# Single substitutions in a minibinder against the ribonuclease P protein component

Target, the ribonuclease P protein component from Pseudomonadota: MPKTLKFESLKGNSEFKKILSAKKVSSDLFTIYYANKETAPEINKIHISFVSAKKLGNAVKRNKIRRRLKMAARKAITEIDSFNNKYKYAVFAKSKIYDVDFNKIVQELGYKFGSLK

Starting design, an 81-residue minibinder: DDTEERLDVHEALFEEEIGQQGLSRRVRRMAMRDFRAKVAEAREKTKTASPAGIEAILQDLSDAFFATKEKYVNLDRALRQ

Computed backbone of the complex, before any changes:
Amino acid sequence: MPKTLKFESLKGNSEFKKILSAKKVSSDLFTIYYANKETAPEINKIHISFVSAKKLGNAVKRNKIRRRLKMAARKAITEIDSFNNKYKYAVFAKSKIYDVDFNKIVQELGYKFGSLK
Amino acid sequence: DDTEERLDVHEALFEEEIGQQGLSRRVRRMAMRDFRAKVAEAREKTKTASPAGIEAILQDLSDAFFATKEKYVNLDRALRQ
């Protein structure tokens, strides 16, 4: 779904509780938490939130990181064949993300998302 | 290492959730201050806890997530009449 993917942030106590105790995959740049969706997914809707710790920087820097992650995730998901839409996701940024190019972030996200069955 | 990330994730996800509630700036700041204090308290407790104790502390923090959200949603409603 290359150009009409709709990202919807996680909402509601049940979704956050599931993500807070969920399985995860990690890289040097981020951690992806994932859990089964509460309801049947809509094909063009991806339940995903992008977050970063306060220690990564001020609000301006953190918003920039979250925006870069969101854009990179959109590109990565569009480019891989096997994104699993039965899961909801939270992507947590790590500090090393400041030091890498956008395309590296896309590549790492694609590998990690593509590995989730 | 994993414990510190899980604590930070709780705070970051709370910031996301509370930001979606449409609270006044004042009440949103109060909510964040309150939950960050709970995260800080949990962080201190984990320094001397067993692995099982760490899981219990993080579970209590997850429960506090919802309770703190509801507290400040209710406060904002009360202040708006």
């Amino acid at each position: 779904m290359p150009k009409t993917l709709k990202f919807e942030s996680l909402k509601g106590n049940s979704e956050f509780k599931k993500i807070l105790s969920a399985k995860k995959v990690s890289s040097d740049l981020f951690t992806i938490y994932y859990a089964n969706k509460e309801t049947a997914p809509e094909i063009n809707k991806i339940h995903i939130s992008f977050v970063s710790a306060k220690k990564l920087g001020n609000a301006v820097k953190r918003n920039k990181i979250r925006r870069r992650l969101k854009m990179a995730a959109r590109k990565a998901i569009t480019e891989i064949d096997s994104f699993n839409n039965k899961y909801k996701y939270a992507v947590f940024a790590k500090s090393k993300i400041y030091d890498v190019d956008f395309n590296k972030i896309v590549q790492e996200l694609g590998y990690k998302f593509g590995s989730l069955k | 290492d994993d414990t510190e990330e899980r604590l930070d994730v709780h705070e970051a996800l709370f910031e996301e959730e509370i930001g979606q509630q449409g609270l006044s700036r004042r009440v949103r700041r109060m909510a964040m201050r309150d939950f960050r204090a709970k995260v800080a308290e949990a962080r201190e407790k984990t320094k001397t806890a067993s692995p099982a104790g760490i899981e219990a502390i993080l579970q209590d923090l997850s429960d506090a997530f919802f309770a703190t959200k509801e507290k400040y949603v209710n406060l904002d409603r009360a202040l708006r009449q």

The site on the target combined a hydrophobic patch with a largely basic border. Phe16, Ile19 and Leu20 lay on a helix, while Thr31, Tyr33, Val51, Ala90 and Phe92 lay on strands. Around them were Lys17, Lys24, Lys54, Lys55, Arg62, Lys94 and a loop bearing Ser9 and Leu10. The binder approached mainly through its first helix.

All structures and changes in binding described here were predicted by computation, and none was measured. Each variant was made from and compared with the parent, meaning the best design up to that point, which was replaced only when a variant improved on it. Substitutions always refer to the binder.

## p.His10Arg

The p.His10Arg substitution replaced a first-helix histidine that rested against target Leu20. It was predicted to be neutral, and the starting design remained the parent. Arginine kept the contact and added a hydrogen bond to the backbone of the same leucine. Losses elsewhere, including the salt bridge from binder Asp63 to target Lys17, may have offset that gain.

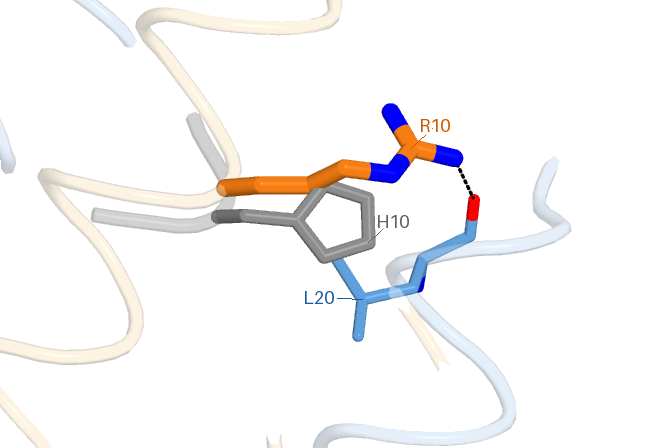
Close-up of p.His10Arg, with the old side chain in gray, the new one in orange and target Leu20 in blue. These views use one predicted model apiece and draw its polar contacts as dashes; the description keeps to bonds found in a majority of the models.

## p.Glu16Leu

Binder Glu16, in the first helix, formed hydrogen bonds with target Ser9 and Ser49 before p.Glu16Leu made the position nonpolar. Predicted affinity was higher, and this variant became the parent. Leucine gave up those bonds and settled against target Phe16 and Val51. Shielding a carboxylate from water is costly, so a hydrocarbon side chain probably suited these hydrophobic neighbors better.

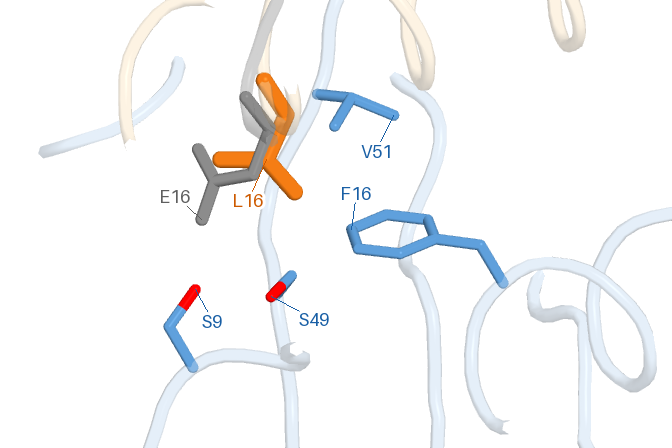
The p.Glu16Leu substitution with target Ser9, Phe16, Ser49 and Val51.

## p.Asp2Tyr

In the binder's N-terminal loop, p.Asp2Tyr replaced an aspartate that formed a salt bridge with target Lys24. The variant underperformed in silico by a wide margin. Tyrosine lay against the lysine but could not pair with its charge, and binder Glu5 also lost its salt bridge to that residue. The aromatic contact was apparently a poor exchange for these ionic interactions.

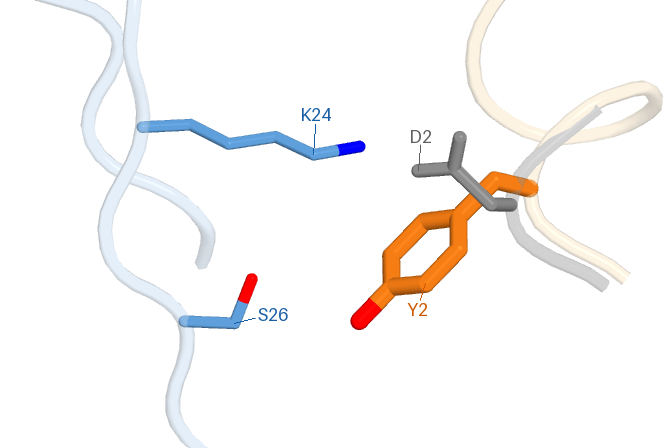
The p.Asp2Tyr substitution beside target Lys24 and Ser26.

## p.Val9Gly

The p.Val9Gly substitution removed a first-helix side chain that sat against target Tyr33 and Phe92. It was predicted to be strongly deleterious. Glycine only grazed target Leu20 and Phe92, and binder Glu5 and Asp8 also lost contact with that phenylalanine. The likely costs were a gap over the aromatic surface and glycine's low tendency to form helices.

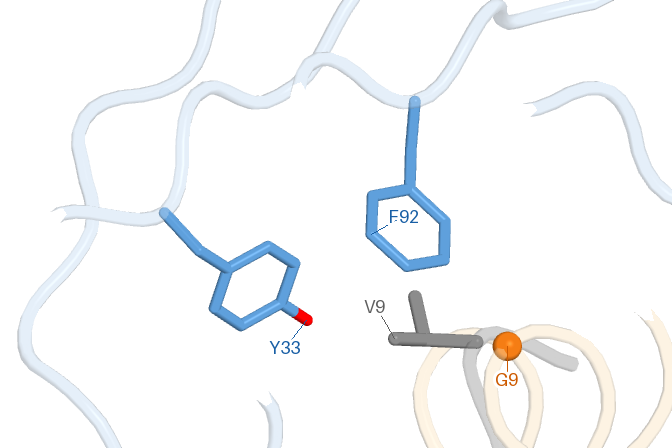
View of p.Val9Gly with target Tyr33 and Phe92.

## p.Leu13Ala

Binder Leu13 reached from the first helix to target Phe16, Leu20 and Val51, and p.Leu13Ala shortened it to a methyl group. This variant was predicted to bind much more weakly than the parent. Of those partners, alanine retained only Phe16, which suggested that it left the hydrophobic patch underfilled.

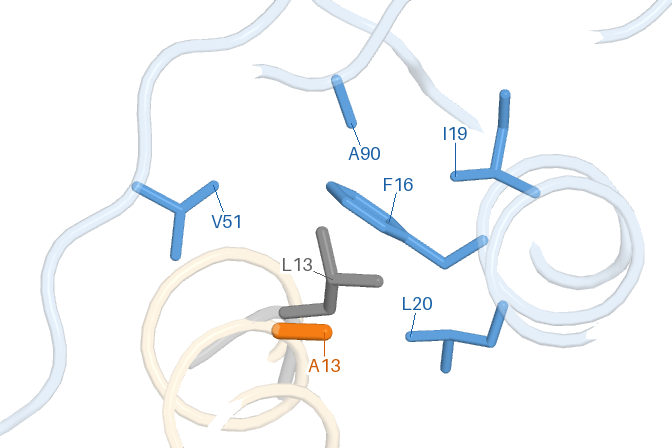
The p.Leu13Ala substitution among target Phe16, Ile19, Leu20, Val51 and Ala90.

## p.Glu5Lys

The p.Glu5Lys substitution reversed a charge early in the first helix. In the parent, Glu5 formed salt bridges with target Lys24 and Lys94, hydrogen-bonded to target Thr31 and Tyr33, and leaned on target Thr31 and Phe92. Predicted affinity was far lower. The binder could not be placed on the target with confidence, so no new contacts could be assigned. Lysine presumably forfeited the carboxylate's interactions while bringing positive charge toward the target's lysines.

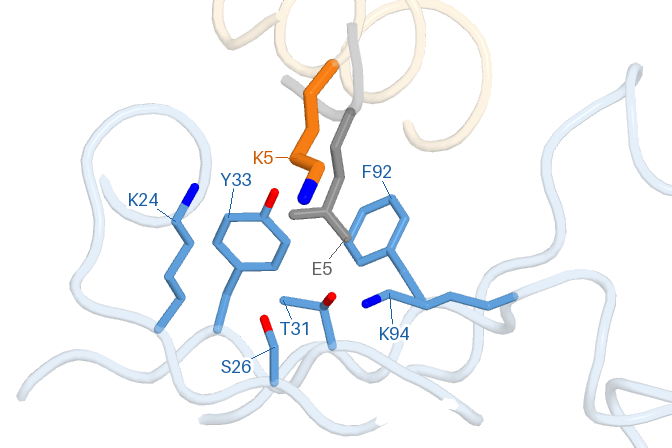
Close-up of p.Glu5Lys with target Lys24, Ser26, Thr31, Tyr33, Phe92 and Lys94.

## p.Glu5Arg

With p.Glu5Arg, arginine replaced the same glutamate that engaged the target's lysines and hydroxyl groups. The variant was markedly inferior by the score and yielded no reliable binding geometry. Arginine is positive and donates hydrogen bonds, so it was probably ill suited to a site that accommodated a negatively charged acceptor.

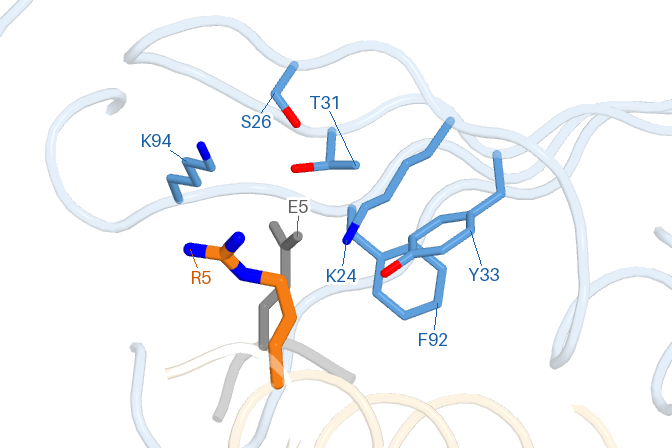
Close-up of p.Glu5Arg with target Lys24, Ser26, Thr31, Tyr33, Phe92 and Lys94.

## p.Leu13Phe

The p.Leu13Phe substitution enlarged the binder leucine that met target Phe16, Leu20 and Val51. It was predicted to be deleterious. Phenylalanine kept those partners and also reached target Ile19 and Ala90, but binder Gln20 lost its hydrogen bond to the target Leu10 backbone, and binder Phe65 lost contact with target Leu20. The ring may have displaced neighboring parts of the interface. Taken with the alanine variant, this suggested that leucine's size and shape mattered more than added contact.

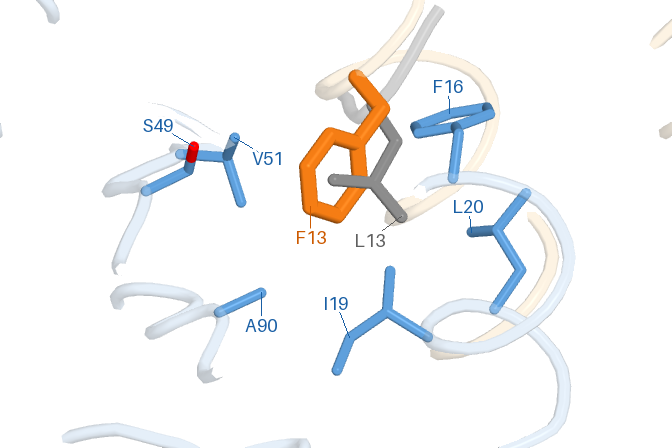
The p.Leu13Phe substitution among target Phe16, Ile19, Leu20, Ser49, Val51 and Ala90.

## p.Glu5Tyr

In p.Glu5Tyr, an uncharged aromatic residue took the place of the glutamate bridging target Lys24 and Lys94. The variant greatly underperformed the parent in silico, and its position on the target was uncertain. Because tyrosine carried no positive charge, repulsion alone was unlikely to explain the results at this position.

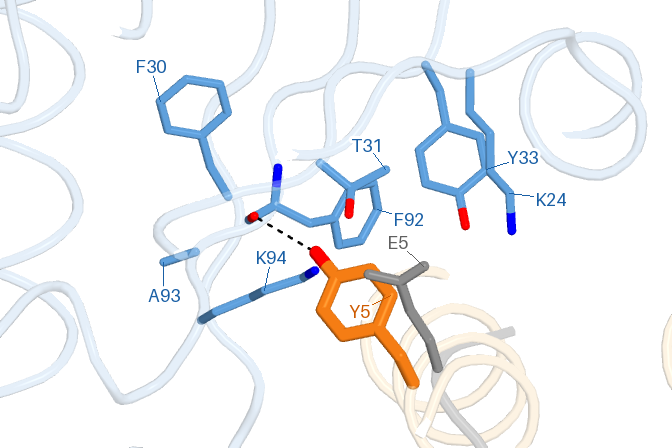
View of p.Glu5Tyr with target residues including Lys24, Thr31, Tyr33, Phe92 and Lys94.

## p.Glu5Val

The p.Glu5Val substitution put a small hydrophobic residue where glutamate had combined polar bonds with packing against target Thr31 and Phe92. Much weaker binding was predicted, again without a dependable model of the complex. Lysine, arginine, tyrosine and valine all lacked the carboxylate, making its loss the simplest shared explanation.

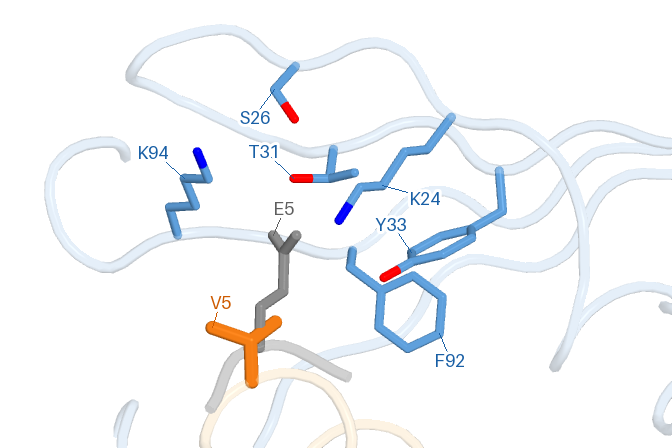
View of p.Glu5Val with target Lys24, Ser26, Thr31, Tyr33, Phe92 and Lys94.

## p.Asp2Ser

The loop aspartate paired with target Lys24 became a small, uncharged polar residue in p.Asp2Ser. Predicted affinity was lower than the parent's. Serine made only marginal contact with the lysine. Both replacements of binder Asp2 thus pointed to the value of its charge, and serine may have cost less than tyrosine because it spared the other contacts.

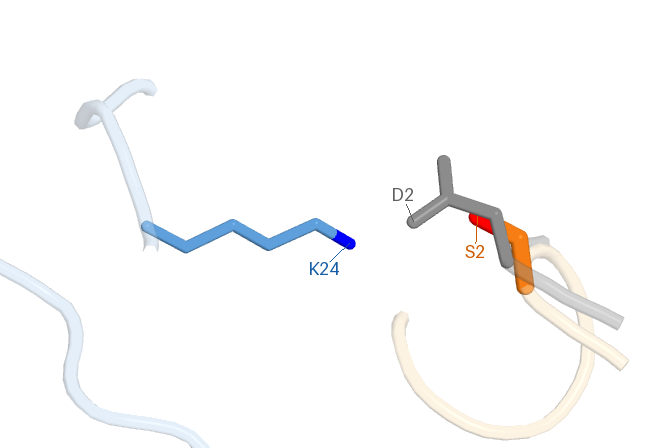
The p.Asp2Ser substitution beside target Lys24.

## p.Asp8Thr

The p.Asp8Thr substitution changed a first-helix aspartate that contacted target Ala53 and Phe92 and formed a salt bridge with target Lys55. By the score, the variant was far inferior. Threonine merely brushed target Ala53 and Lys55, while binder Ala12 and Leu16 lost contact with target Val51. Removing the charge and introducing a β-branched residue may together have unseated this stretch of helix.

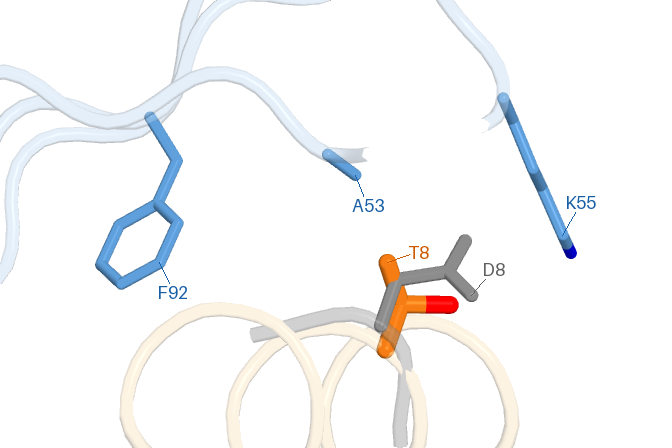
Close-up of p.Asp8Thr with target Ala53, Lys55 and Phe92.

## p.Glu11Tyr

Binder Glu11, a first-helix residue in faint contact with target Lys54, became aromatic in p.Glu11Tyr. The variant was predicted to bind more weakly. Tyrosine lay against the lysine, but binder Arg36 no longer did, and binder Gln20 lost its hydrogen bond to the target Leu10 backbone. The new contact may not have repaid these losses or the removal of an acid near a basic surface.

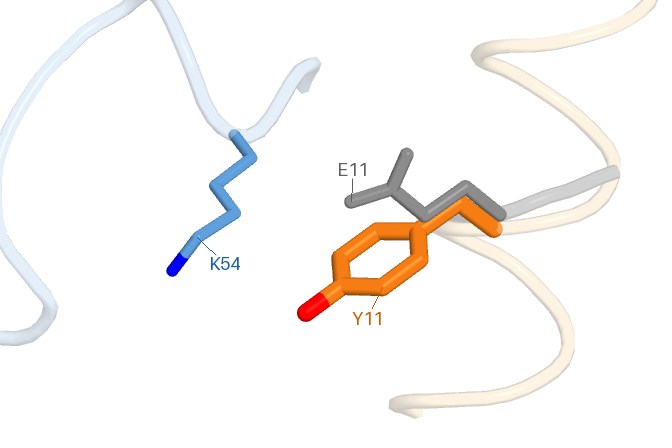
The p.Glu11Tyr substitution beside target Lys54.

## p.Leu58Ile

In the third helix, p.Leu58Ile altered a leucine that had no consistent contact with the target. This variant outperformed the parent in silico and was carried forward as p.Glu16Leu + p.Leu58Ile. Isoleucine likewise made no sustained contact, although binder Glu17 gained a hydrogen bond to the target Gly12 backbone. A shift in the binder's own packing was possible, but the contacts did not establish a cause.

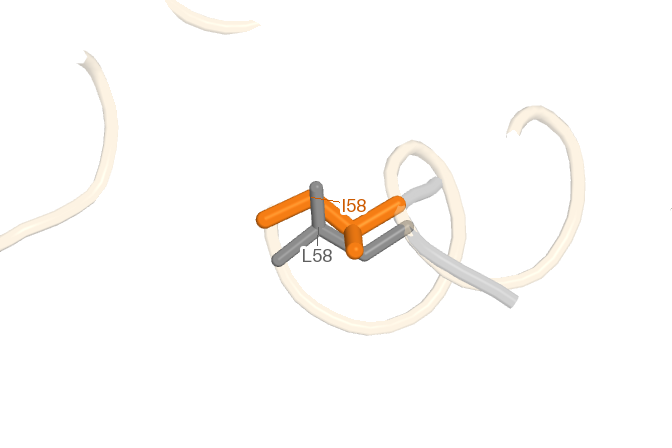
Close-up of p.Leu58Ile, with no target residue near enough to be drawn.

## p.Glu11Asp

The p.Glu11Asp substitution kept the charge but shortened the glutamate that skimmed target Lys54. It was predicted to be deleterious. Aspartate touched the lysine just as lightly, while hydrogen bonds from binder Glu17 to target Gly12 and from binder Gln20 to target Ser9 disappeared. With tyrosine also disfavored, neither bulk nor charge alone seemed sufficient here. Glutamate's flexible reach and greater helix propensity may have contributed.

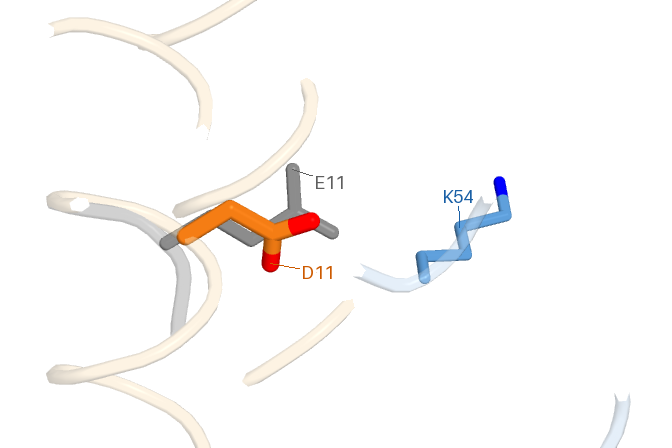
The p.Glu11Asp substitution beside target Lys54.

## p.Glu17Ala

The p.Glu17Ala substitution truncated a first-helix glutamate that touched target Phe16 and hydrogen-bonded to the target Gly12 backbone. The variant was predicted to bind more tightly and became the parent. Alanine kept the phenylalanine contact without the hydrogen bond, and binder Gln20 lost its bond to target Ser9. Elsewhere, binder Asp8 gained packing against target Lys55, while binder Glu11 met target Ala53 and hydrogen-bonded to the target Lys54 backbone. A small, helix-favoring residue may have eased the helix into place and avoided a charge beside the aromatic ring.

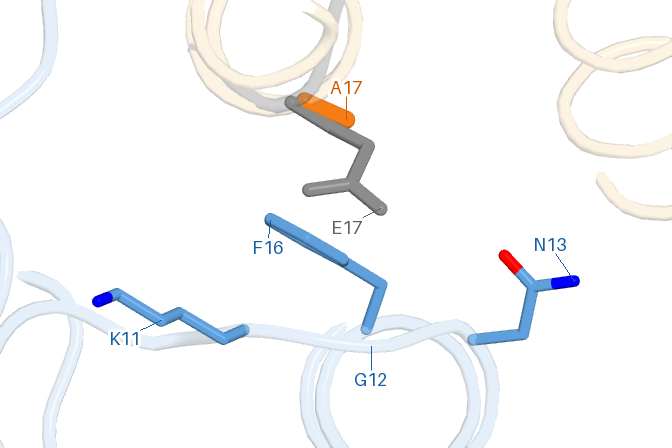
View of p.Glu17Ala with target Lys11, Gly12, Asn13 and Phe16.

## p.Glu16Leu + p.Glu17Ala + p.Leu58Ile

The best design combined these three substitutions. Its predicted affinity was far higher than that of the starting design, and its interface was modelled with confidence.

Final sequence: DDTEERLDVHEALFELAIGQQGLSRRVRRMAMRDFRAKVAEAREKTKTASPAGIEAIIQDLSDAFFATKEKYVNLDRALRQ

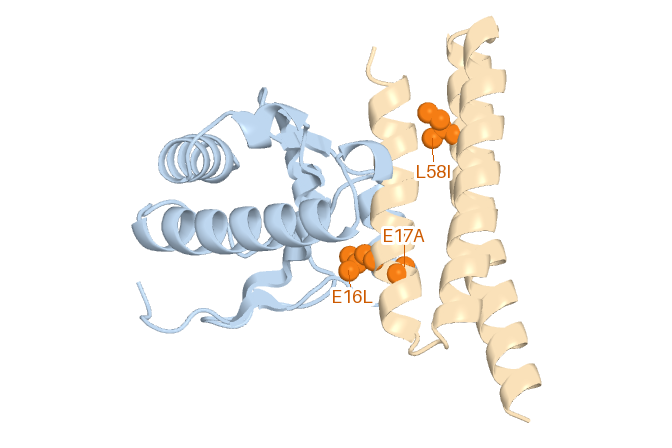
The whole final complex, with the target in pale blue, the binder in pale orange and the side chains of p.Glu16Leu + p.Glu17Ala + p.Leu58Ile as orange spheres.

## What the predictions favored

The predictions favored a helix that presented acids to the target's basic border and well-fitted nonpolar residues to its hydrophobic patch. Binder Glu5, which in the final model engaged target Thr31, Tyr33, Phe92 and Lys94, tolerated none of the replacements tried. Binder Asp2 and Asp8 paired with target Lys24 and Lys55, respectively, and glutamate was preferred at binder position 11, near target Lys54.

Over the hydrophobic patch, the favored binder residues were Val9 against target Tyr33 and Phe92, Leu13 and Leu16 against target Phe16 and Val51, and Ala17 against target Phe16. Binder Phe65 and Phe66 also covered this surface but were not varied. Binder position 10 accepted histidine or arginine, and isoleucine was preferred at position 58 for reasons that remained unclear.

The changes to avoid, by these predictions, were removing the acids at binder positions 2, 5 and 8, swapping Glu11 for a shorter or aromatic residue, stripping the side chain from position 9, and making position 13 either small or aromatic. Beside target Phe16, nonpolar side chains at binder positions 16 and 17 were favored over glutamate, even at the cost of hydrogen bonds.